Fitting a nanobody to an anti-sigma factor antagonist

A patch of protein surface that mixes hydrocarbon with charge poses two problems for a binder: the nonpolar groups need a close-fitting cover, and the polar groups need partners to replace the water they lose. The site considered here, on an anti-sigma factor antagonist from Amycolatopsis thermoflava, is such a patch. Its helices present alanines, a methionine, leucines and isoleucines alongside glutamates and a glutamine, and a pair of glycines leaves a stretch of backbone exposed.

The target sequence is: MEGSERQREWPQDVWDVAAVTVEHVDTIVVVTARGDFDLVTVPRLRAALAQALAGEPSPAVLVVDLTEVTFFGAAAMAALLEAGEIGGESTELRLAASEQSQRFLRIGGLDQIFTLYRSLEGALST

The starting binder, a nanobody of 113 residues, is: EVQLVESGGGVVQPGGSLRLSCVASRILTDSDIMAWYRQTPGNQRDWLATILIGGIPVYADSVKGRFTVSRDNAKNTVYLQMNSLRPEDTALYYCRDLGRKYWGQGTLVTVSS

This is the structural model for those sequences.
């Protein structure tokens, strides 16, 4: 194993503050996000949303699971709005959000635009 | 009666600026979410910018740095300031109340030398 490191005062986990995955559940595509989404980290979310919407065929339902999101800033809200526009009438976009992450969405008013579900399971069950 | 009326469109040279206005027929507050879109013939409407609750602006990458959205609730008006205009910005521009899902009728912007 390599023993030479320059990083001492900042654990590696501090710099890996956001993760996004895409999976298919039957005919539903699920984009799952974890951690903090700001101007620096949002490109990961934006890329995952674009990938999910570009499928063949495009999905009838896209679930964005935000239940493990700890911060959701204006750049992330923009990414969701863009995804809603790309999906248009063809794709129903649903947001799964914990009580904490719903607060971020409500601050921006995204609850007026998207349907919020309390859990991923709720968002998947119609 | 129309709920949103856009104005301020016109013909401008490349590199020029225009300010579009969208006047609402009802009182706007900081709880209203307003957006701007544009459309060319035969294409879907493109989202450009949204002003979220609390006046928080968000932009599509294609216009970030060139366009600015703002709101004057005392005038029931949302603005789109467009700078450094290019021929590809030629389009019909719409405002939309995202919460109530209204569209305006649009105002035409032509960027041409």
């Amino acid at each position: 194993m390599e023993g030479s490191e320059r990083q001492r005062e900042w654990p590696q986990d501090v710099w890996d503050v956001a993760a996004v995955t895409v999976e298919h559940v039957d005919t539903i595509v699920v984009v799952t996000a974890r951690g903090d989404f700001d101007l620096v980290t949002v490109p990961r979310l934006r890329a995952a949303l674009a990938q999910a919407l570009a499928g063949e065929p495009s999905p009838a339902v896209l679930v964005v699971d935000l239940t493990e999101v700890t911060f959701f800033g204006a750049a992330a809200m923009a990414a969701l709005l863009e995804a809603g526009e790309i999906g248009g009438e063809s794709t129903e976009l649903r947001l799964a959000a914990s009580e904490q992450s719903q607060r971020f969405l409500r601050i921006g008013g995204l609850d007026q635009i998207f349907t919020l579900y309390r859990s991923l399971e709720g968002a998947l069950s119609t | 009666e129309v709920q949103l009326v856009e104005s301020g469109g016109g013909v401008v040279q490349p590199g020029g600026s225009l300010r579009l206005s969208c006047v609402a027929s009802r009182i706007l507050t900081d709880s209203d979410i307003m957006a701007w879109y544009r459309q060319t013939p035969g294409n879907q409407r493109d989202w450009l910018a949204t002003i979220l609750i609390g006046g928080i602006p968000v932009y599509a990458d294609s216009v970030k740095g060139r366009f600015t959205v703002s709101r004057d609730n005392a005038k029931n008006t949302v603005y789109l300031q467009m700078n450094s205009l290019r021929p590809e910005d030629t389009a019909l521009y719409y405002c939309r109340d995202l919460g109530r899902k209204y569209w305006g009728q649009g105002t035409l912007v032509t960027v041409s030398s």

Residues are numbered sequentially along each chain, without an antibody numbering scheme. All structures and all changes in binding described here come from computation, and none from experiment.

In the starting model, the nanobody's CDR2 loop places Val58 against target Ala74 and Ala78, Thr50 against Leu81, Leu52 against Met77, Gly108 and Leu110, and Ile53 against Gly108 and Gly109. From CDR1, Ser31 and Ile33 reach the area around target Gln112 and Ile113, and Leu98 of CDR3 also meets Ile113. The framework contributes Trp47, which lies across target Ala78, Leu81, Glu82 and Glu85, and Tyr37, which hydrogen-bonds to Glu85. Each design is built on, and compared with, the best one so far, called the baseline.

The first design, S31N+V58S, comes out far behind in the prediction. In the baseline, binder Ser31 forms a backbone hydrogen bond with target Gln112, while Val58 covers Ala74 and Ala78. The variant cannot be placed on the target with confidence, so its new contacts are unknown. A hydroxyl is plausibly a poor cover for alanine methyl groups, but the effects of the two mutations cannot be separated.

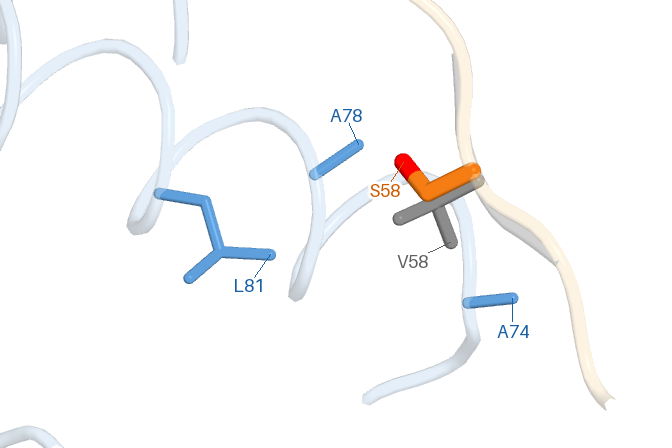
V58S near target Ala74, Ala78 and Leu81, with the variant laid onto the earlier pose; in the close-ups the old side chain is gray, the new one orange and the target's residues blue. Each close-up shows one of several predicted models, with close polar atoms joined by dashes; only those that persist from model to model count as bonds in the text.

With I53T+V58F, computed binding drops sharply. Binder Ile53 had rested on target Gly108 and Gly109, its backbone hydrogen-bonded to that of Gly108, and again no reliable binding geometry emerges. Threonine offers less nonpolar surface to the glycines, and phenylalanine may be too bulky for the space that valine fills beside the alanines. Either change could be responsible.

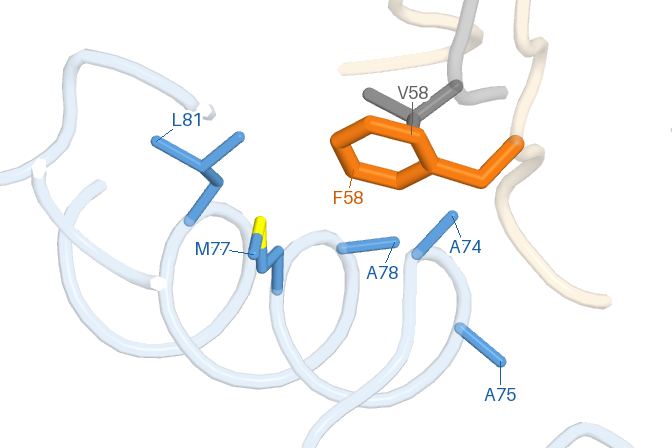
V58F with target Ala74, Ala75, Met77, Ala78 and Leu81.

The pair I56L+G99D ranks much lower than the baseline. Binder Ile56, in CDR2, only grazes target Ala74, and Gly99, in CDR3, only grazes Gln112, yet the variant's placement is uncertain. Such light contacts do not explain the loss. Leucine moves a branch point, while aspartate adds a charge and restricts a flexible backbone, and any of these might matter.

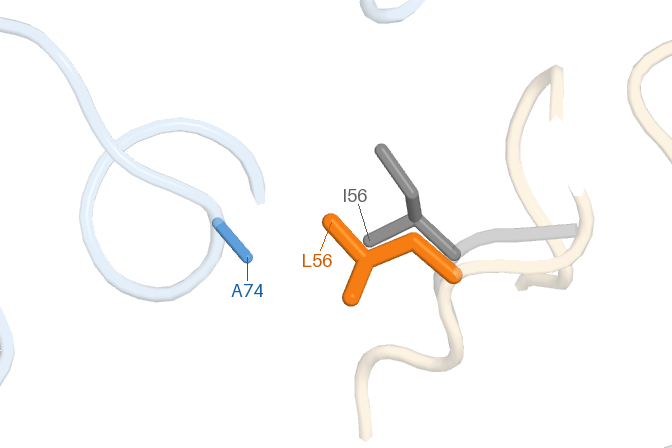
I56L near target Ala74, with the variant laid onto the earlier design's pose.

G99I alone is predicted to bind far better. Where glycine scarcely reached target Gln112, isoleucine packs against it. Glutamine has methylene groups beneath its polar tip, and a hydrocarbon side chain can presumably cover these. The gain comes even though binder Ser31 loses its hydrogen bond to Gln112 and Ile33 loses contact with the same residue. This design becomes the baseline, so Ile99 is carried forward.

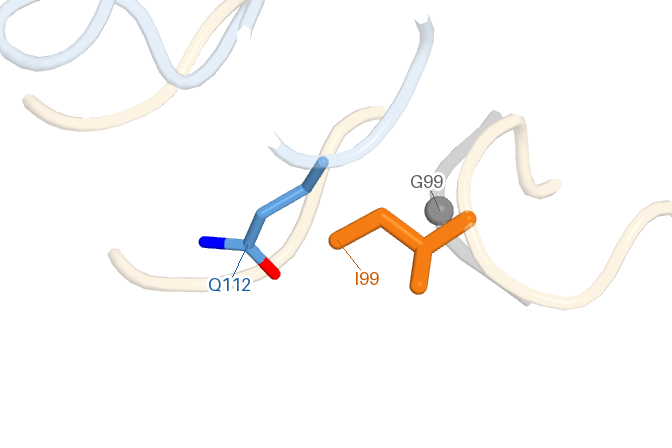
G99I beside target Gln112.

T50K is predicted to be severely damaging. Binder Thr50 sits against target Leu81, and with lysine in its place the model finds no convincing complex. A likely reason is that a long, charged side chain is hard to accommodate where a short one meets a leucine. The target's glutamates are nearby, but they evidently offer no rescue.

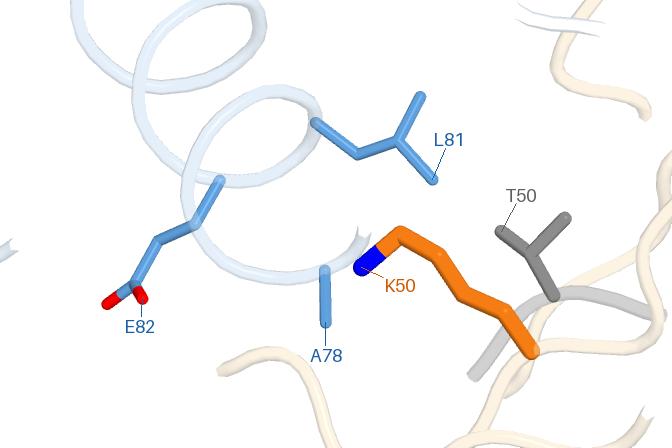
T50K with target Ala78, Leu81 and Glu82.

The mutation I33V also falls far behind in the prediction. Isoleucine at this CDR1 position spans target Gly109 and Ile113, whereas valine, one carbon shorter, keeps Ile113 and loses Gly109. Glycine has no side chain to extend toward a partner, so the binder probably has to supply all the reach. A chemically conservative substitution can be costly when it removes the part that makes contact.

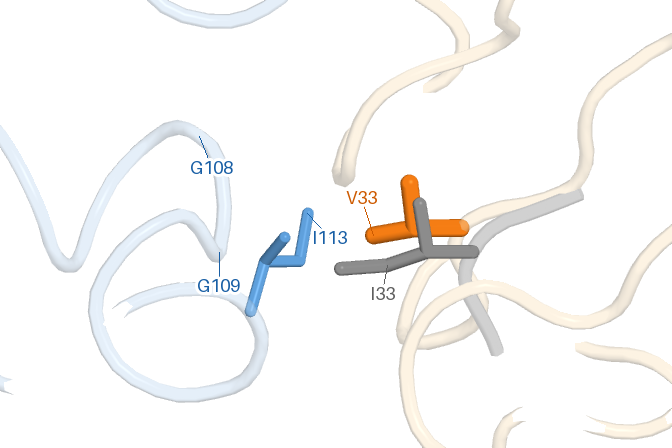
I33V with target Gly108, Gly109 and Ile113.

R96K leaves computed binding essentially unchanged. Neither arginine nor lysine at this CDR3 position holds a steady contact with the target in these models, and the positive charge is preserved, which fits the neutral result. The baseline keeps Arg96.

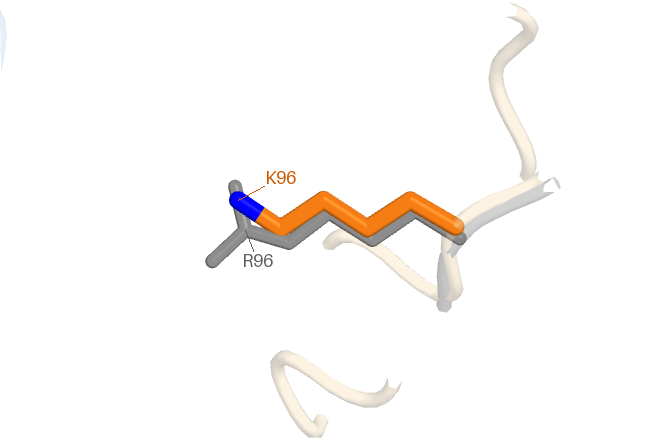
R96K, with no target residue close enough to be drawn.

The design carrying T50I ranks lower. Isoleucine packs against target Leu81 as threonine did, but other contacts shift: binder Trp47 comes away from Leu81 and Glu85, and Leu98 from Ile113. A new salt bridge between binder Arg96 and target Glu85 does not make up the difference. Since lysine and isoleucine both fare worse than threonine, the position seems to have little room for a larger residue, whether charged or nonpolar.

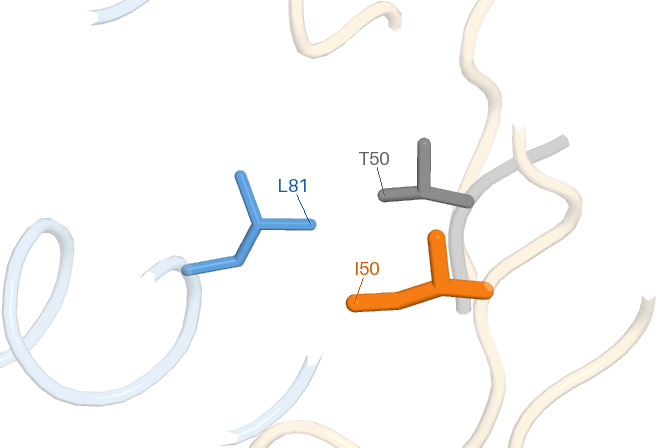
T50I against target Leu81.

V58I is predicted to bind worse. The longer side chain keeps target Ala74 and Ala78 and also reaches Leu81, but binder Trp47 loses its own contact with that leucine. The added carbon may simply displace a useful neighbor. Valine looks well matched to this spot, a reading consistent with the earlier designs containing serine or phenylalanine, although each of those had a second mutation.

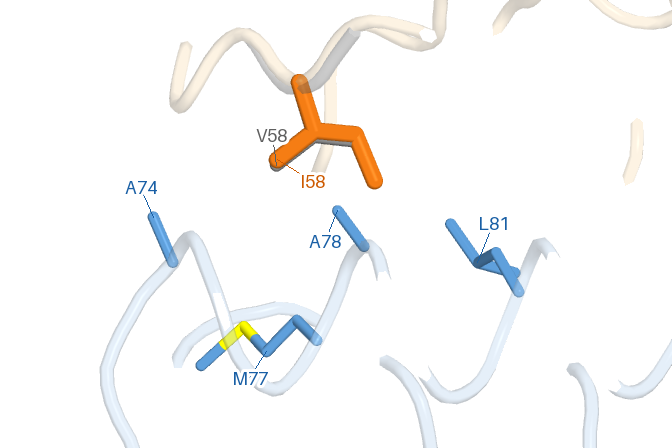
V58I with target Ala74, Met77, Ala78 and Leu81.

Computed binding goes down steeply with I56S. In the present baseline, binder Ile56 packs against target Ile107. Serine makes no lasting contact, and binder Trp47 also slips off Glu85. The loss of a hydrophobic pairing is the simplest explanation. The poor showing of the earlier design containing I56L leaves open whether isoleucine's particular shape matters as well.

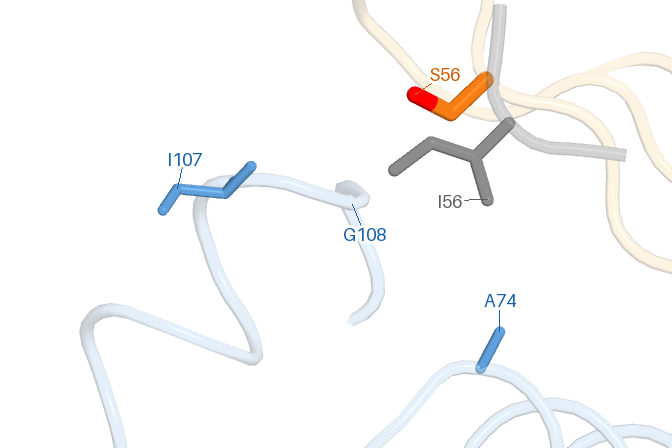
I56S with target Ala74, Ile107 and Gly108.

I99Y ranks far below the baseline. Tyrosine packs against target Gln112 just as isoleucine does, so the contacts alone do not account for the result. With both glycine and tyrosine well behind isoleucine, one can infer that the position suits a compact, branched side chain better than either an empty space or a large ring.

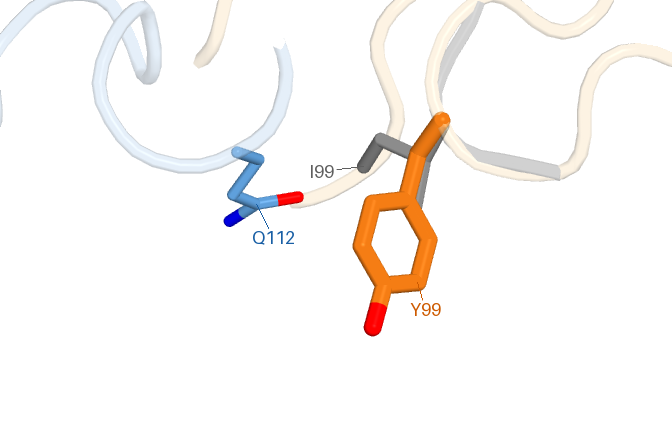
I99Y beside target Gln112.

The combination I53L+I99Y is likewise predicted to bind much worse. Binder Leu53 preserves the backbone hydrogen bond to target Gly108 and the packing on both glycines, Tyr99 still lies against Gln112, and Ile33 regains contact with Gln112. Because I99Y produces a large loss by itself, it could account for this one, and little can be concluded about leucine at position 53.

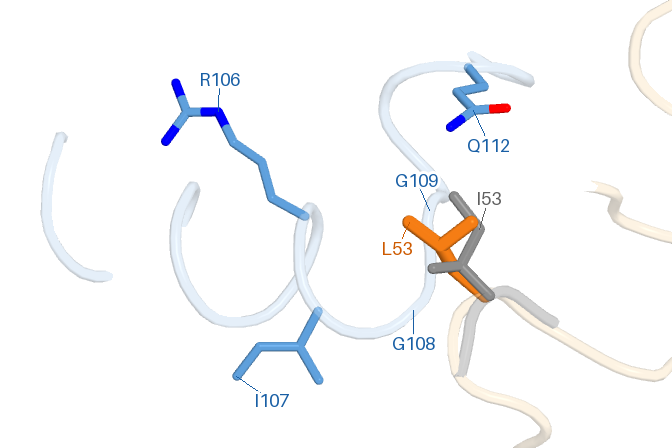
I53L with target Arg106, Ile107, Gly108, Gly109 and Gln112.

S31N+I53N is predicted to be tolerated, ranking about level with the baseline. Binder Ser31 has no steady contact in that baseline, and asparagine only brushes target Gln112. Asn53 keeps the backbone hydrogen bond to Gly108 and still covers Gly108 and Gly109. Unless the two effects cancel, position 53 does not need a hydrophobic side chain, and the result also casts suspicion on V58S in the first design. Neither mutation is retained.

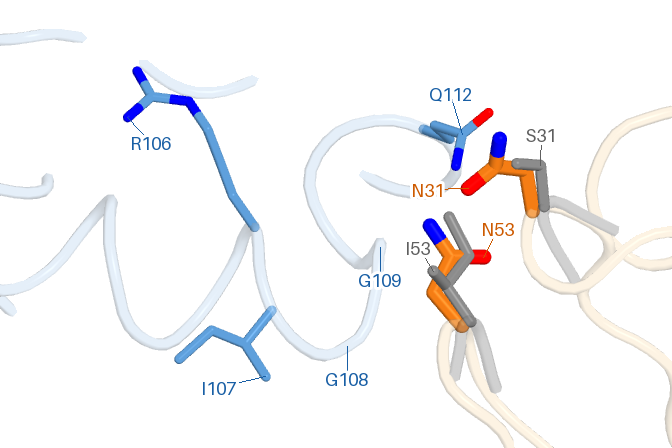
I53N and S31N with target Arg106, Ile107, Gly108, Gly109 and Gln112.

I53Q comes out ahead in the prediction. Glutamine shows the same contacts as isoleucine, namely the backbone hydrogen bond to target Gly108 and packing on Gly108 and Gly109, so these do not reveal the source of the gain. One possibility is that its methylene groups cover the glycines while its amide, reaching farther than that of asparagine, suits the exposed backbone around them. The new baseline carries Gln53 together with Ile99.

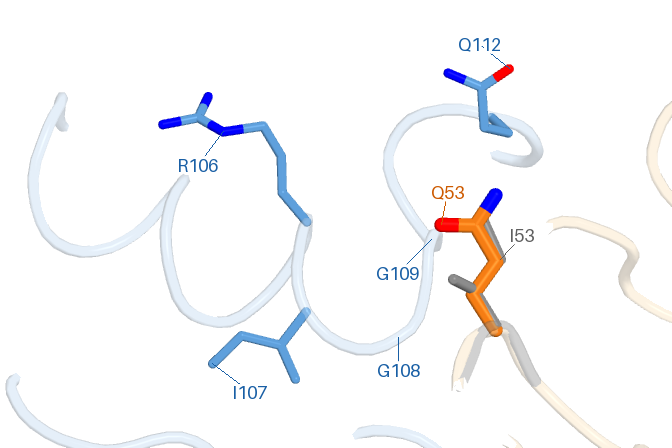
I53Q with target Arg106, Ile107, Gly108, Gly109 and Gln112.

Introducing I33Y+Q53Y sends computed binding far down. Binder Ile33 had packed against target Gly109 and Ile113, and Gln53 against Gly108 and Gly109, but the variant yields no trustworthy arrangement of the two proteins. Two aromatic rings directed at the same stretch of backbone may crowd it or each other. The design does not show which tyrosine is more harmful.

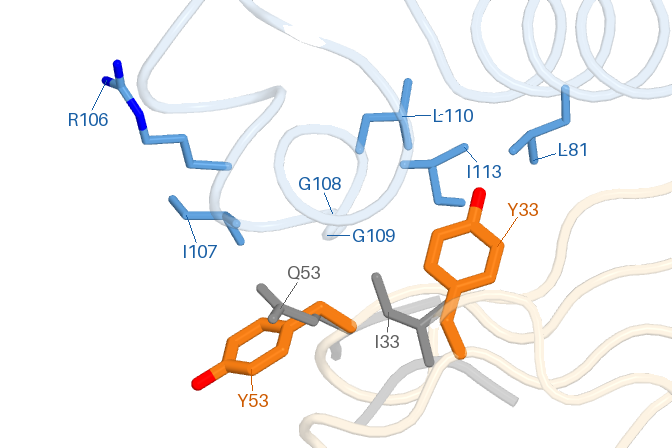
I33Y and Q53Y with target Leu81, Arg106, Ile107, Gly108, Gly109, Leu110 and Ile113.

For L52Q, the prediction is a large loss. Binder Leu52 lies against target Met77 and Gly108, and with glutamine there the complex is no longer modelled with confidence. An amide pressed against methionine would probably give up water without finding hydrogen-bond partners. The same amino acid is thus favored at position 53 and disfavored next door, presumably because the two side chains face different surroundings.

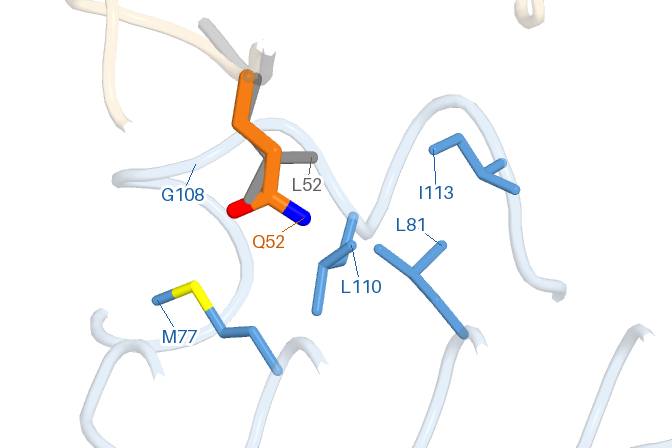
L52Q near target Met77, Leu81, Gly108, Leu110 and Ile113, with the variant laid onto the earlier design's pose.

R96K+L98F is predicted to be advantageous. Binder Leu98 touched target Ile113, and phenylalanine extends across both Ile113 and Leu81. Lys96, replacing an arginine with no steady contact, packs against Glu85 and forms a salt bridge with it. Elsewhere, binder Tyr37 moves its hydrogen bond and packing from Glu85 to Glu82, Ser31 recovers its backbone hydrogen bond to Gln112, and Trp47 leaves Leu81. R96K alone was neutral on an earlier baseline, which points toward the phenylalanine, but L98F is never tested alone and the lysine now has a partner, so the gain belongs to the pair. Both mutations are kept.

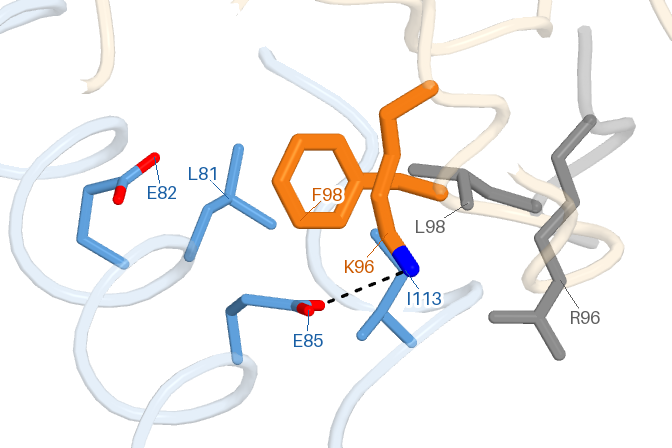
L98F and R96K with target Leu81, Glu82, Glu85 and Ile113.

This is the best design overall. It carries I53Q+R96K+L98F+G99I and is predicted to bind far better than the starting nanobody.

Its sequence is: EVQLVESGGGVVQPGGSLRLSCVASRILTDSDIMAWYRQTPGNQRDWLATILQGGIPVYADSVKGRFTVSRDNAKNTVYLQMNSLRPEDTALYYCKDFIRKYWGQGTLVTVSS

Its interface is modelled with confidence. In this model, binder Gln53 also hydrogen-bonds to the backbone of target Arg106 and Ile107 and to Gln112, which supports the idea that its amide suits that polar area. Ile99 covers Ile113 as well as Gln112, and framework Trp103 joins Lys96 against Glu85.

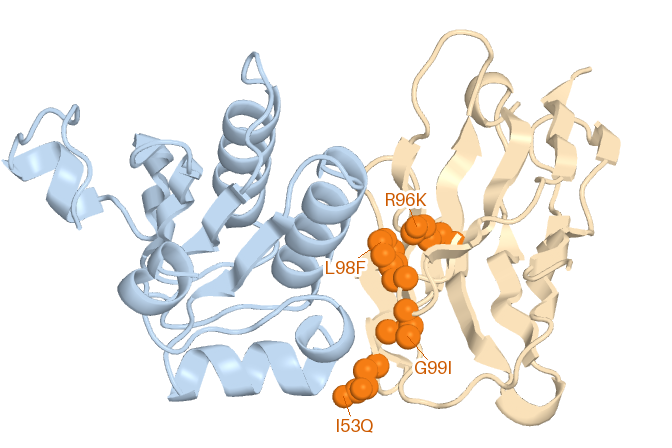
The whole final complex, with the target in pale blue, the binder in pale orange and the side chains that differ from the start as orange spheres.

For this target, the predictions favor closely sized nonpolar side chains over the hydrophobic surface: Val58 on the target's alanines, Leu52 on Met77, Ile33 reaching Gly109, and Ile99 on Gln112 and Ile113. They also favor keeping Ile56 and the small Thr50, although neither is among the final model's steady contacts. At the target's exposed backbone around Gly108, they favor glutamine at binder position 53, with the backbone hydrogen bond preserved. Phe98 across Leu81 and Ile113 and Lys96 opposite Glu85 are favored as a pair, with framework Tyr37 and Trp47 meeting Glu82.

The changes to avoid, on this computed evidence, are polar replacements for Leu52 or Ile56, a shorter side chain at 33, added bulk at 50 or 58, a charge at 50, and tyrosine at 99. Extra hydrophobic surface appears to help only where there is room for it, and a new contact can be worth less than the neighboring ones it displaces.